# Nanobody mutations against a DUF3168 domain-containing protein

Target, a DUF3168 domain-containing protein: MKDKLSEVYDSLIRNEYISSTTKITESDEYRIKFYEYPSTGDKAGPMITIRPLKAQNDAYHGSDKELSIQFWYQIDVEGTYRTTIKQIQSEIKKEMKKMGFAQSDGGLDEYFSDTKRYVDARRYTGNTTIYDTEY

Starting nanobody, numbered sequentially along the chain: QVQLVQSGGGLVQAGGSLRLSCAASVRISRSVYMGWYRQAPGKQRELVADIIASGSAFYADSGKGRFTISRDNAKNTVYLQMNRLKPEDTAVYYCHAYDILLKKDLAWGQGTQVTVSS

Predicted structure:
Amino acid sequence: MKDKLSEVYDSLIRNEYISSTTKITESDEYRIKFYEYPSTGDKAGPMITIRPLKAQNDAYHGSDKELSIQFWYQIDVEGTYRTTIKQIQSEIKKEMKKMGFAQSDGGLDEYFSDTKRYVDARRYTGNTTIYDTEY
Amino acid sequence: QVQLVQSGGGLVQAGGSLRLSCAASVRISRSVYMGWYRQAPGKQRELVADIIASGSAFYADSGKGRFTISRDNAKNTVYLQMNRLKPEDTAVYYCHAYDILLKKDLAWGQGTQVTVSS
Repeated sequence: MKDKLSEVYDSLIRNEYISSTTKITESDEYRIKFYEYPSTGDKAGPMITIRPLKAQNDAYHGSDKELSIQFWYQIDVEGTYRTTIKQIQSEIKKEMKKMGFAQSDGGLDEYFSDTKRYVDARRYTGNTTIYDTEY
Repeated sequence: QVQLVQSGGGLVQAGGSLRLSCAASVRISRSVYMGWYRQAPGKQRELVADIIASGSAFYADSGKGRFTISRDNAKNTVYLQMNRLKPEDTAVYYCHAYDILLKKDLAWGQGTQVTVSS
């Protein structure tokens, strides 16, 4: 059973531009991580971190109710080439829109001299409906 | 290590206002989001608002239009002005710092009770 965070991940890697720019050389893995990016992780290309901003409430109530669950994600794109980072986030925005998310305030678009990398961080908010169809 | 010291909070009647403060023990880099989460009894902790050094802020829908977050970078302090308070705002409020470059939580404040009576 797949949770929403995994659905976001899968949507991103199905996007050809996102997957090709974040694929780790000679690996089945991508530079796309949840919550934090490990200090020991691959940094040879663009890095994506997906961080939930809202704990998922248990919305299960009973078999015949329509439930709406809010999701808030911060998705950070970091790397050495500004135009690549911006294009990756543009593609992320397209994928998030397909999933019913809209970009919200609270982002960051900065260059950090300590790391010599650009960060384009955006926040996405959306609602989804779940049904408990148990009869 | 970063320590976050909260002040403010308390008991207020519905419709009233409170201002929460959170001071960091060290200078906070411009890569750090500072803000507030809250937790009501029996519920999970939820983001209320946060702000980055550039002044970009995010507000949860529950407080949008009533809450204002601000940041004094010289004092390493963040403030949450809460207006038109409702009983539903009753919770323990926790200051929080997250470093987007380190990609990890830096600290949580000790928590302060906000109680809004009807």

All structures and outcomes here come from computed predictions rather than measurements.

## Round 1: S56R+K104H

Is any binding penalty predicted from S56R+K104H?

Result: None; it's a bonus, and the pair enters the baseline. In CDR2, Arg56 gives up serine's hydrogen bonds to the backbone of target Gly106 and Gly107. In CDR3, His104 rests against target Glu36, which lysine only grazed. The framework gains backbone hydrogen bonds to target Leu53 and Ala55. Neither mutation can be credited alone.

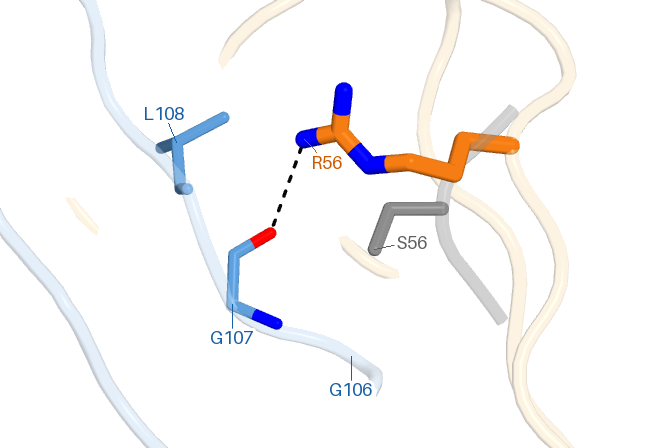
S56R, old side chain gray and new orange, with target Gly106, Gly107 and Leu108 in blue. Only one of the repeated predictions is pictured each time, with dashes for its possible hydrogen bonds; the description keeps to bonds found in a majority of the models.

## Round 2: K103Y

What is the expected affinity change for K103Y?

Result: A decrease. In CDR3, Tyr103 adds contacts with target Glu36 and Thr49 but trades lysine's salt bridge to target Glu78 for a hydrogen bond. Charge pairing seems to outweigh extra packing.

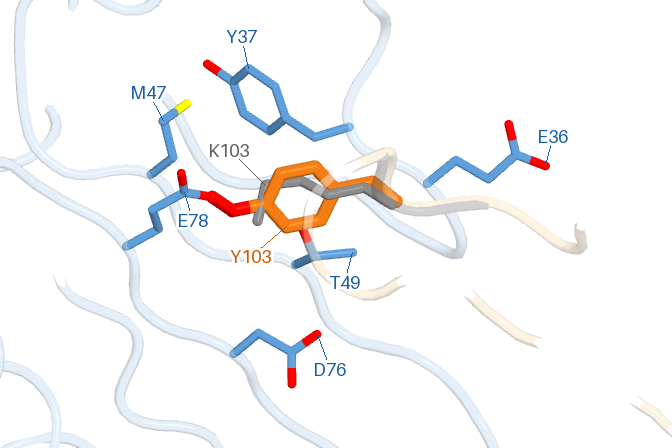
K103Y with target Glu36, Tyr37, Thr49 and Glu78.

## Round 3: Y98R

Should Y98R be avoided?

Result: Not necessarily; it's predicted to be neutral, though the baseline keeps Tyr98. Both CDR3 side chains lie against target Arg51. Arginine adds a hydrogen bond to the backbone of target Tyr35, perhaps offsetting repulsion from Arg51.

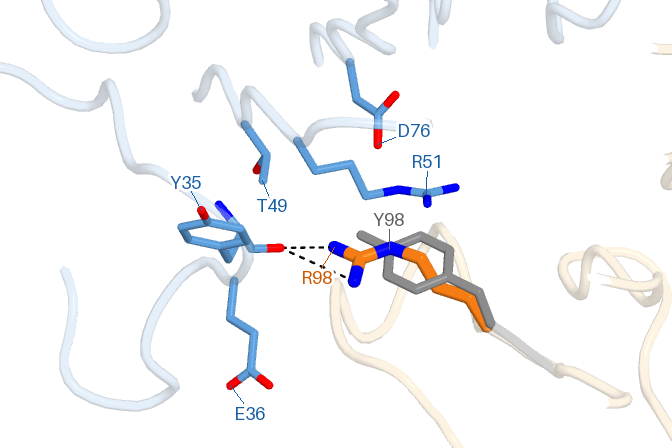
Y98R with target Tyr35 and Arg51.

## Round 4: Y98S

Would a Y98S variant lose grip on the target?

Result: Yes, its predicted grip loosens sharply. Serine scarcely reaches target Arg51, suggesting that this position needs a larger side chain.

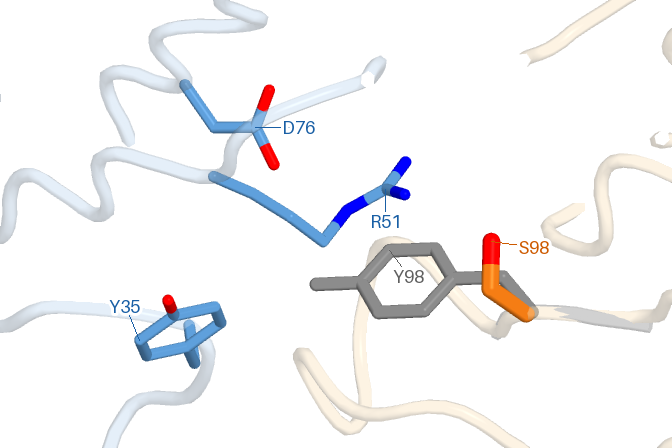
Y98S with target Tyr35, Arg51 and Asp76.

## Round 5: Y33K+F58K

Any binding penalty from Y33K+F58K?

Result: Yes, a large predicted penalty, with no reliable placement of the nanobody. In the baseline, CDR1's Tyr33 hydrogen-bonds to the backbone of target Gly106, and CDR2's Phe58 covers target Asp105 and Gly106. Losing the rings or adding charge near target Arg123 could be responsible.

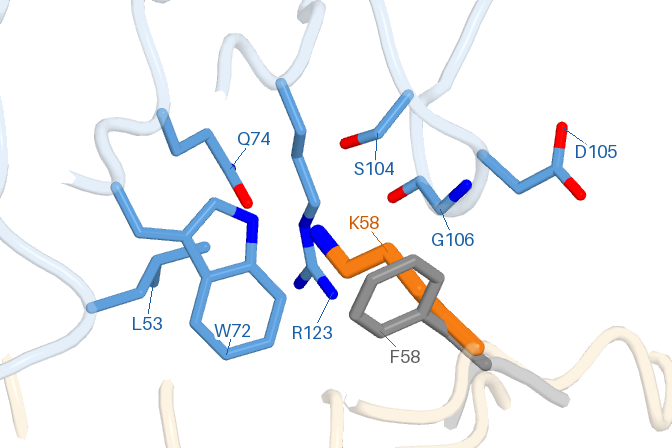
F58K, overlaid on the baseline pose, with target Asp105, Gly106 and Arg123.

## Round 6: R30K

What affinity change is expected for R30K?

Result: None to speak of, and Arg30 stays. Lysine keeps this CDR1 position against target Phe112 but loses the salt bridge to target Glu110 and the hydrogen bond to the backbone of target Tyr111. Those links appear dispensable.

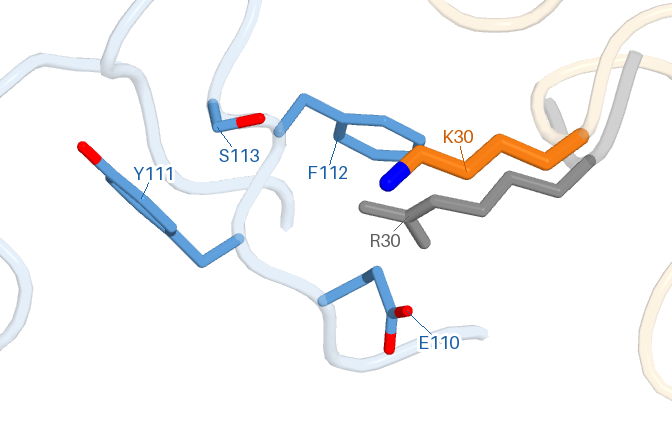
R30K with target Glu110, Tyr111 and Phe112.

## Round 7: F58W

Should F58W be avoided?

Result: No, it boosts predicted binding and joins the baseline. Trp58 retains contact with target Asp105 and Gly106 while reaching target Trp72 and Arg123. Its larger ring plausibly suits these aromatic and cationic neighbors. Framework contact with target Trp72 also shifts from Leu47 to Glu46.

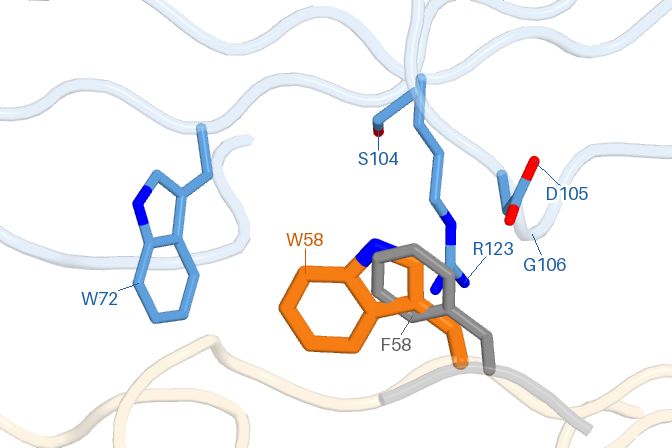
F58W with target Trp72, Asp105, Gly106 and Arg123.

## Round 8: Y98I

Would a Y98I variant lose grip?

Result: Yes, its modelled grip loosens. Ile98 still meets target Arg51, but binder Ile100 loses contact with target Asp76 and Val119, and binder Lys103 loses its backbone hydrogen bond to target Tyr37. A branched side chain may unsettle CDR3.

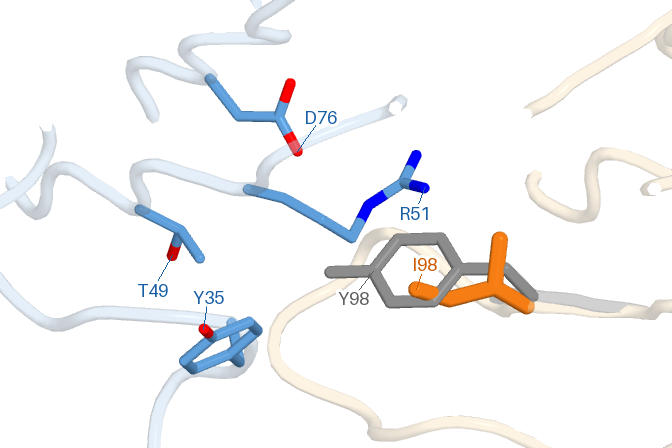
Y98I with target Arg51 and Asp76.

## Round 9: Y33A+I100R

Does Y33A+I100R carry a binding penalty?

Result: Yes, a heavy one is predicted, and the bound arrangement is uncertain. Alanine removes the tyrosine contacting target Gln74 and Gly106. Arginine replaces a compact hydrophobic group lying against target Asp76, Leu108 and Val119. Either change could be to blame.

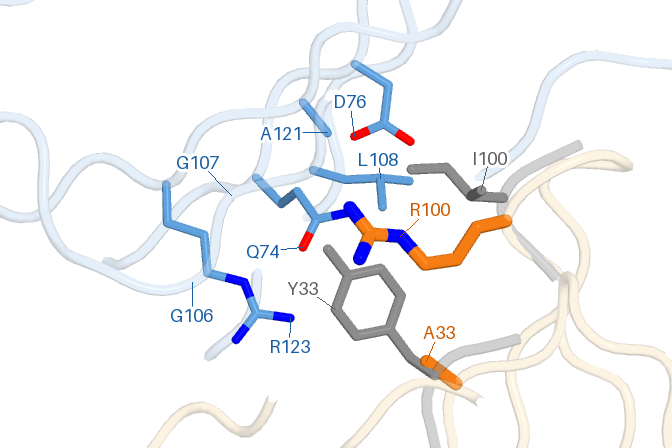
Y33A+I100R with target Gln74, Asp76, Gly106 and Leu108.

## Round 10: I100V+L102I

How is affinity expected to change with I100V+L102I?

Result: Hardly at all, so the baseline stands. The shorter Val100 only skims the target, suggesting that isoleucine's closer fit is not essential. Also in CDR3, residue 102 merely brushes target Tyr37 in either form.

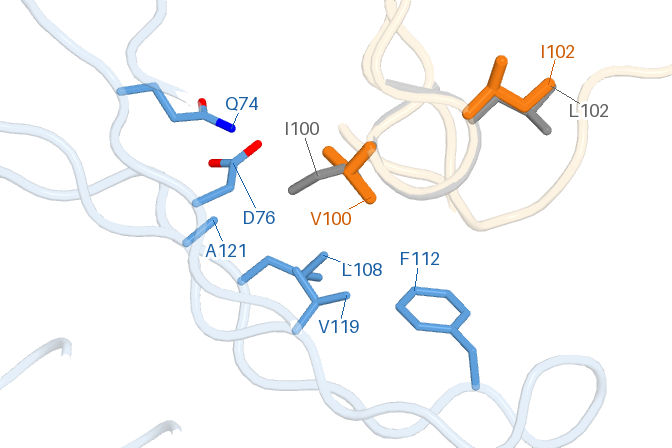
I100V+L102I with target Asp76, Leu108 and Val119.

## Round 11: Y33F

Is Y33F one to avoid?

Result: No, predicted binding improves, and the baseline adopts it. Without the hydroxyl, the ring gives up its hydrogen bond to target Gly106 and contact with Gln74, settling against target Gly107, Leu108 and Arg123. This patch apparently rewards ring packing over that polar link.

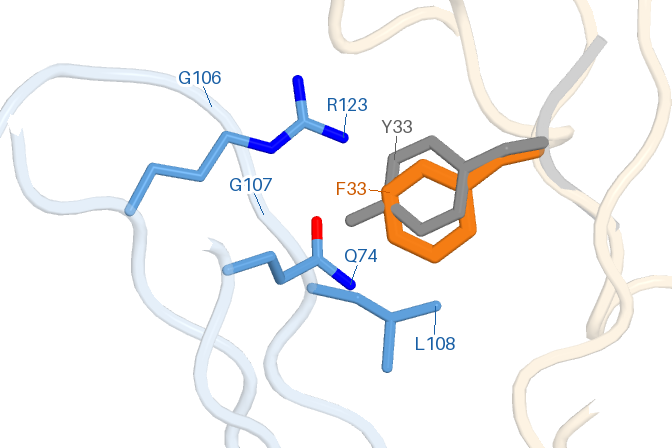
Y33F with target Gly106, Gly107, Leu108 and Arg123.

## Round 12: W58N

If made, would a W58N variant lose grip?

Result: Yes, its grip is predicted to loosen. Asn58 hydrogen-bonds to the backbone of target Gly106 but forfeits tryptophan's contacts with target Trp72, Asp105 and Arg123 and its hydrogen bond to Ser104. A small amide seemingly cannot replace the broad ring.

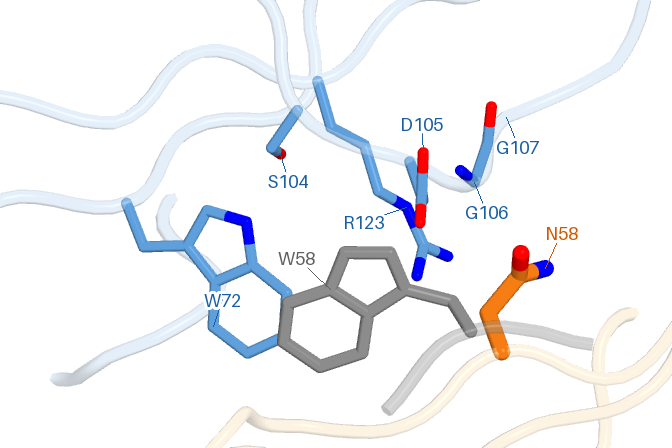
W58N with target Trp72, Ser104, Gly106 and Arg123.

## Round 13: D50W

Any binding penalty from D50W?

Result: Yes, a severe predicted penalty, with no dependable binding pose. In CDR2, Asp50 forms a salt bridge with target Arg123. Tryptophan removes the charge and adds bulk, and either might disrupt the interface.

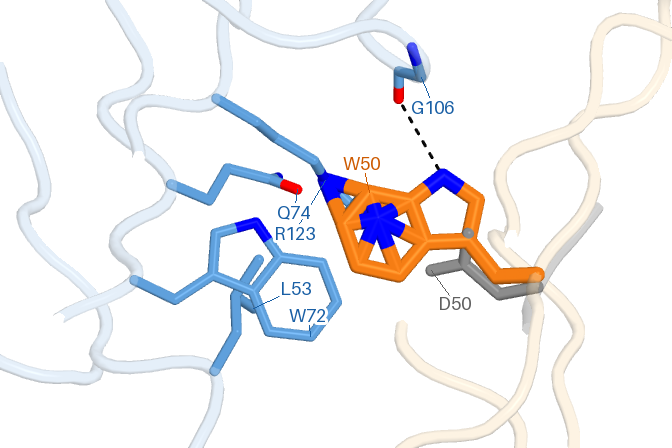
D50W with target Trp72, Gln74 and Arg123.

## Round 14: F33E+K103F

What is the expected affinity change for F33E+K103F?

Result: A large decrease. Glu33 forms a salt bridge with target Arg51 but abandons target Gly107, Leu108 and Arg123. Phe103 touches more of the target yet loses the salt bridge to target Glu78. The new contacts apparently fail to repay the losses.

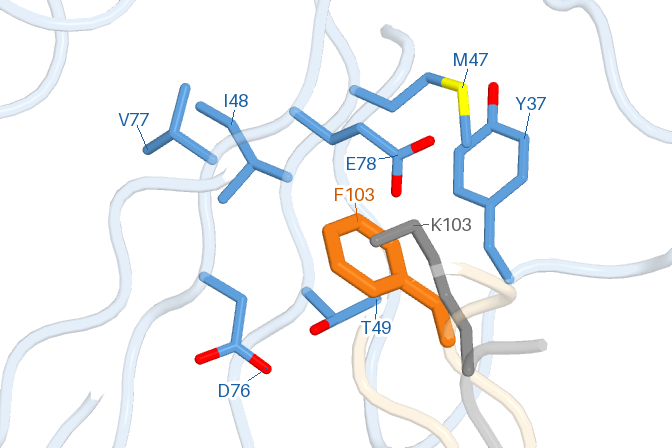
K103F with target Tyr37, Met47, Thr49 and Glu78.

## Round 15: R30K

Should R30K be avoided on the current baseline?

Result: Not necessarily; it's again neutral in prediction, and Arg30 remains. Lysine now preserves the contacts with target Tyr111 and Phe112, losing only the salt bridge to target Glu110, which seems to contribute little.

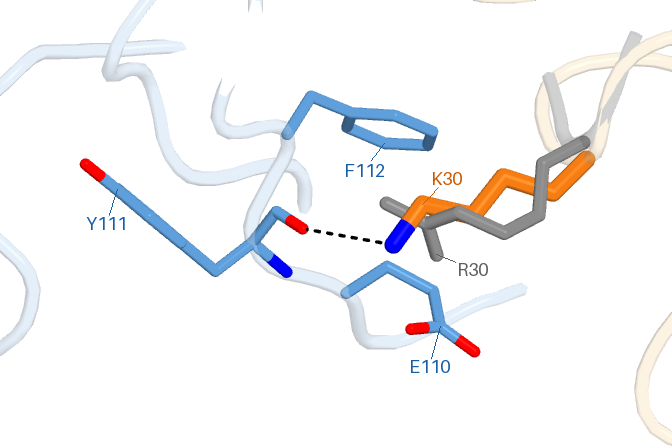
R30K with target Glu110, Tyr111 and Phe112.

## Round 16: D50W+Y98P

Would a D50W+Y98P variant lose grip?

Result: Yes, its predicted grip weakens greatly, and no trustworthy pose emerges. The side chains that meet target Arg123 and Arg51 are both replaced. D50W is very damaging alone, so proline's share is unknown.

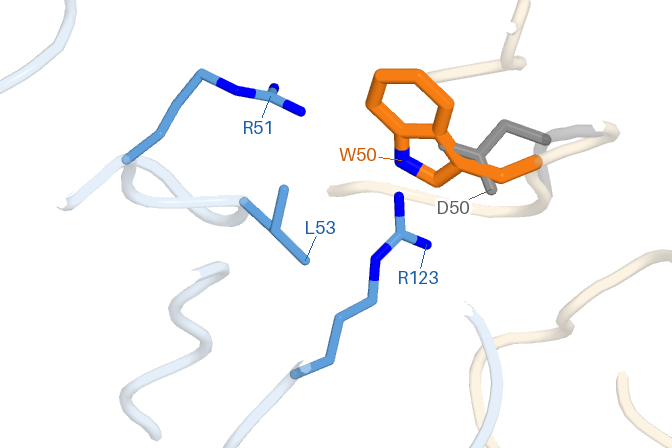
D50W, overlaid on the baseline pose, with target Arg51, Leu53 and Arg123.

## Round 17: K103F

Is there a binding penalty from K103F alone?

Result: Yes, a large one is predicted. Phe103 only grazes target Glu36, losing lysine's salt bridge to target Glu78, backbone hydrogen bond to target Tyr37 and contact with target Met47. Unlike tyrosine, phenylalanine offers Glu78 no polar group, which may explain the steeper drop.

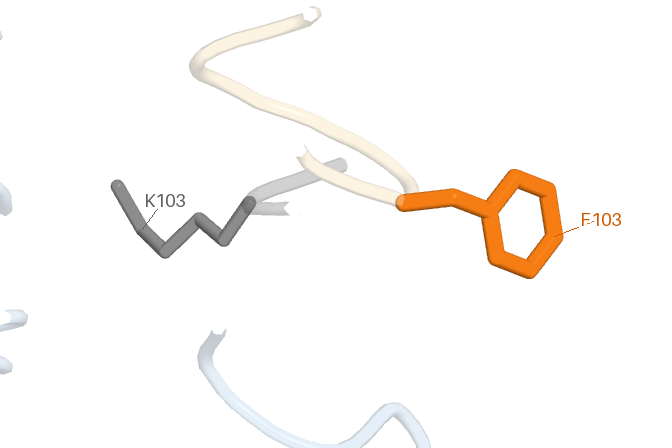
K103F, with the baseline overlaid on the new pose and no target residue near enough to draw.

## The final design

The best design carries Y33F+S56R+F58W+K104H and is predicted to bind far better than the start, with a confidently modelled interface.

Final sequence: QVQLVQSGGGLVQAGGSLRLSCAASVRISRSVFMGWYRQAPGKQRELVADIIASGRAWYADSGKGRFTISRDNAKNTVYLQMNRLKPEDTAVYYCHAYDILLKHDLAWGQGTQVTVSS

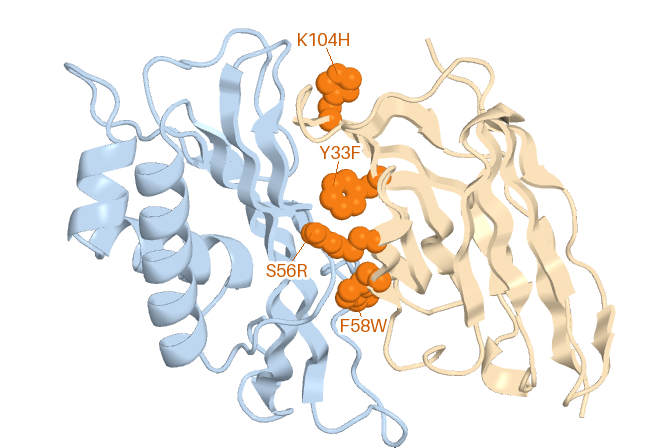
The final complex, target pale blue and nanobody pale orange, with mutated side chains as orange spheres.

## What this target wants

The predictions favor aromatic packing around target Gly106 to Leu108 and Arg123, supplied by binder Phe33 and Trp58. They also favor an acidic Asp50 facing target Arg123 and a basic Lys103 facing target Glu78. Binder position 98 seems to need a long side chain with a flat end, tyrosine or arginine, against target Arg51. Binder Arg56 and His104 are supported only as a pair, and framework residues 44 to 47, never mutated, line target Leu53 to Ala55.

Conservative changes at binder positions 30, 100 and 102 are tolerated. The predictions disfavor tryptophan at 50, asparagine at 58, serine or isoleucine at 98, and tyrosine or phenylalanine at 103. Removing the ring at 33 looks risky too, though it is only tested alongside other mutations.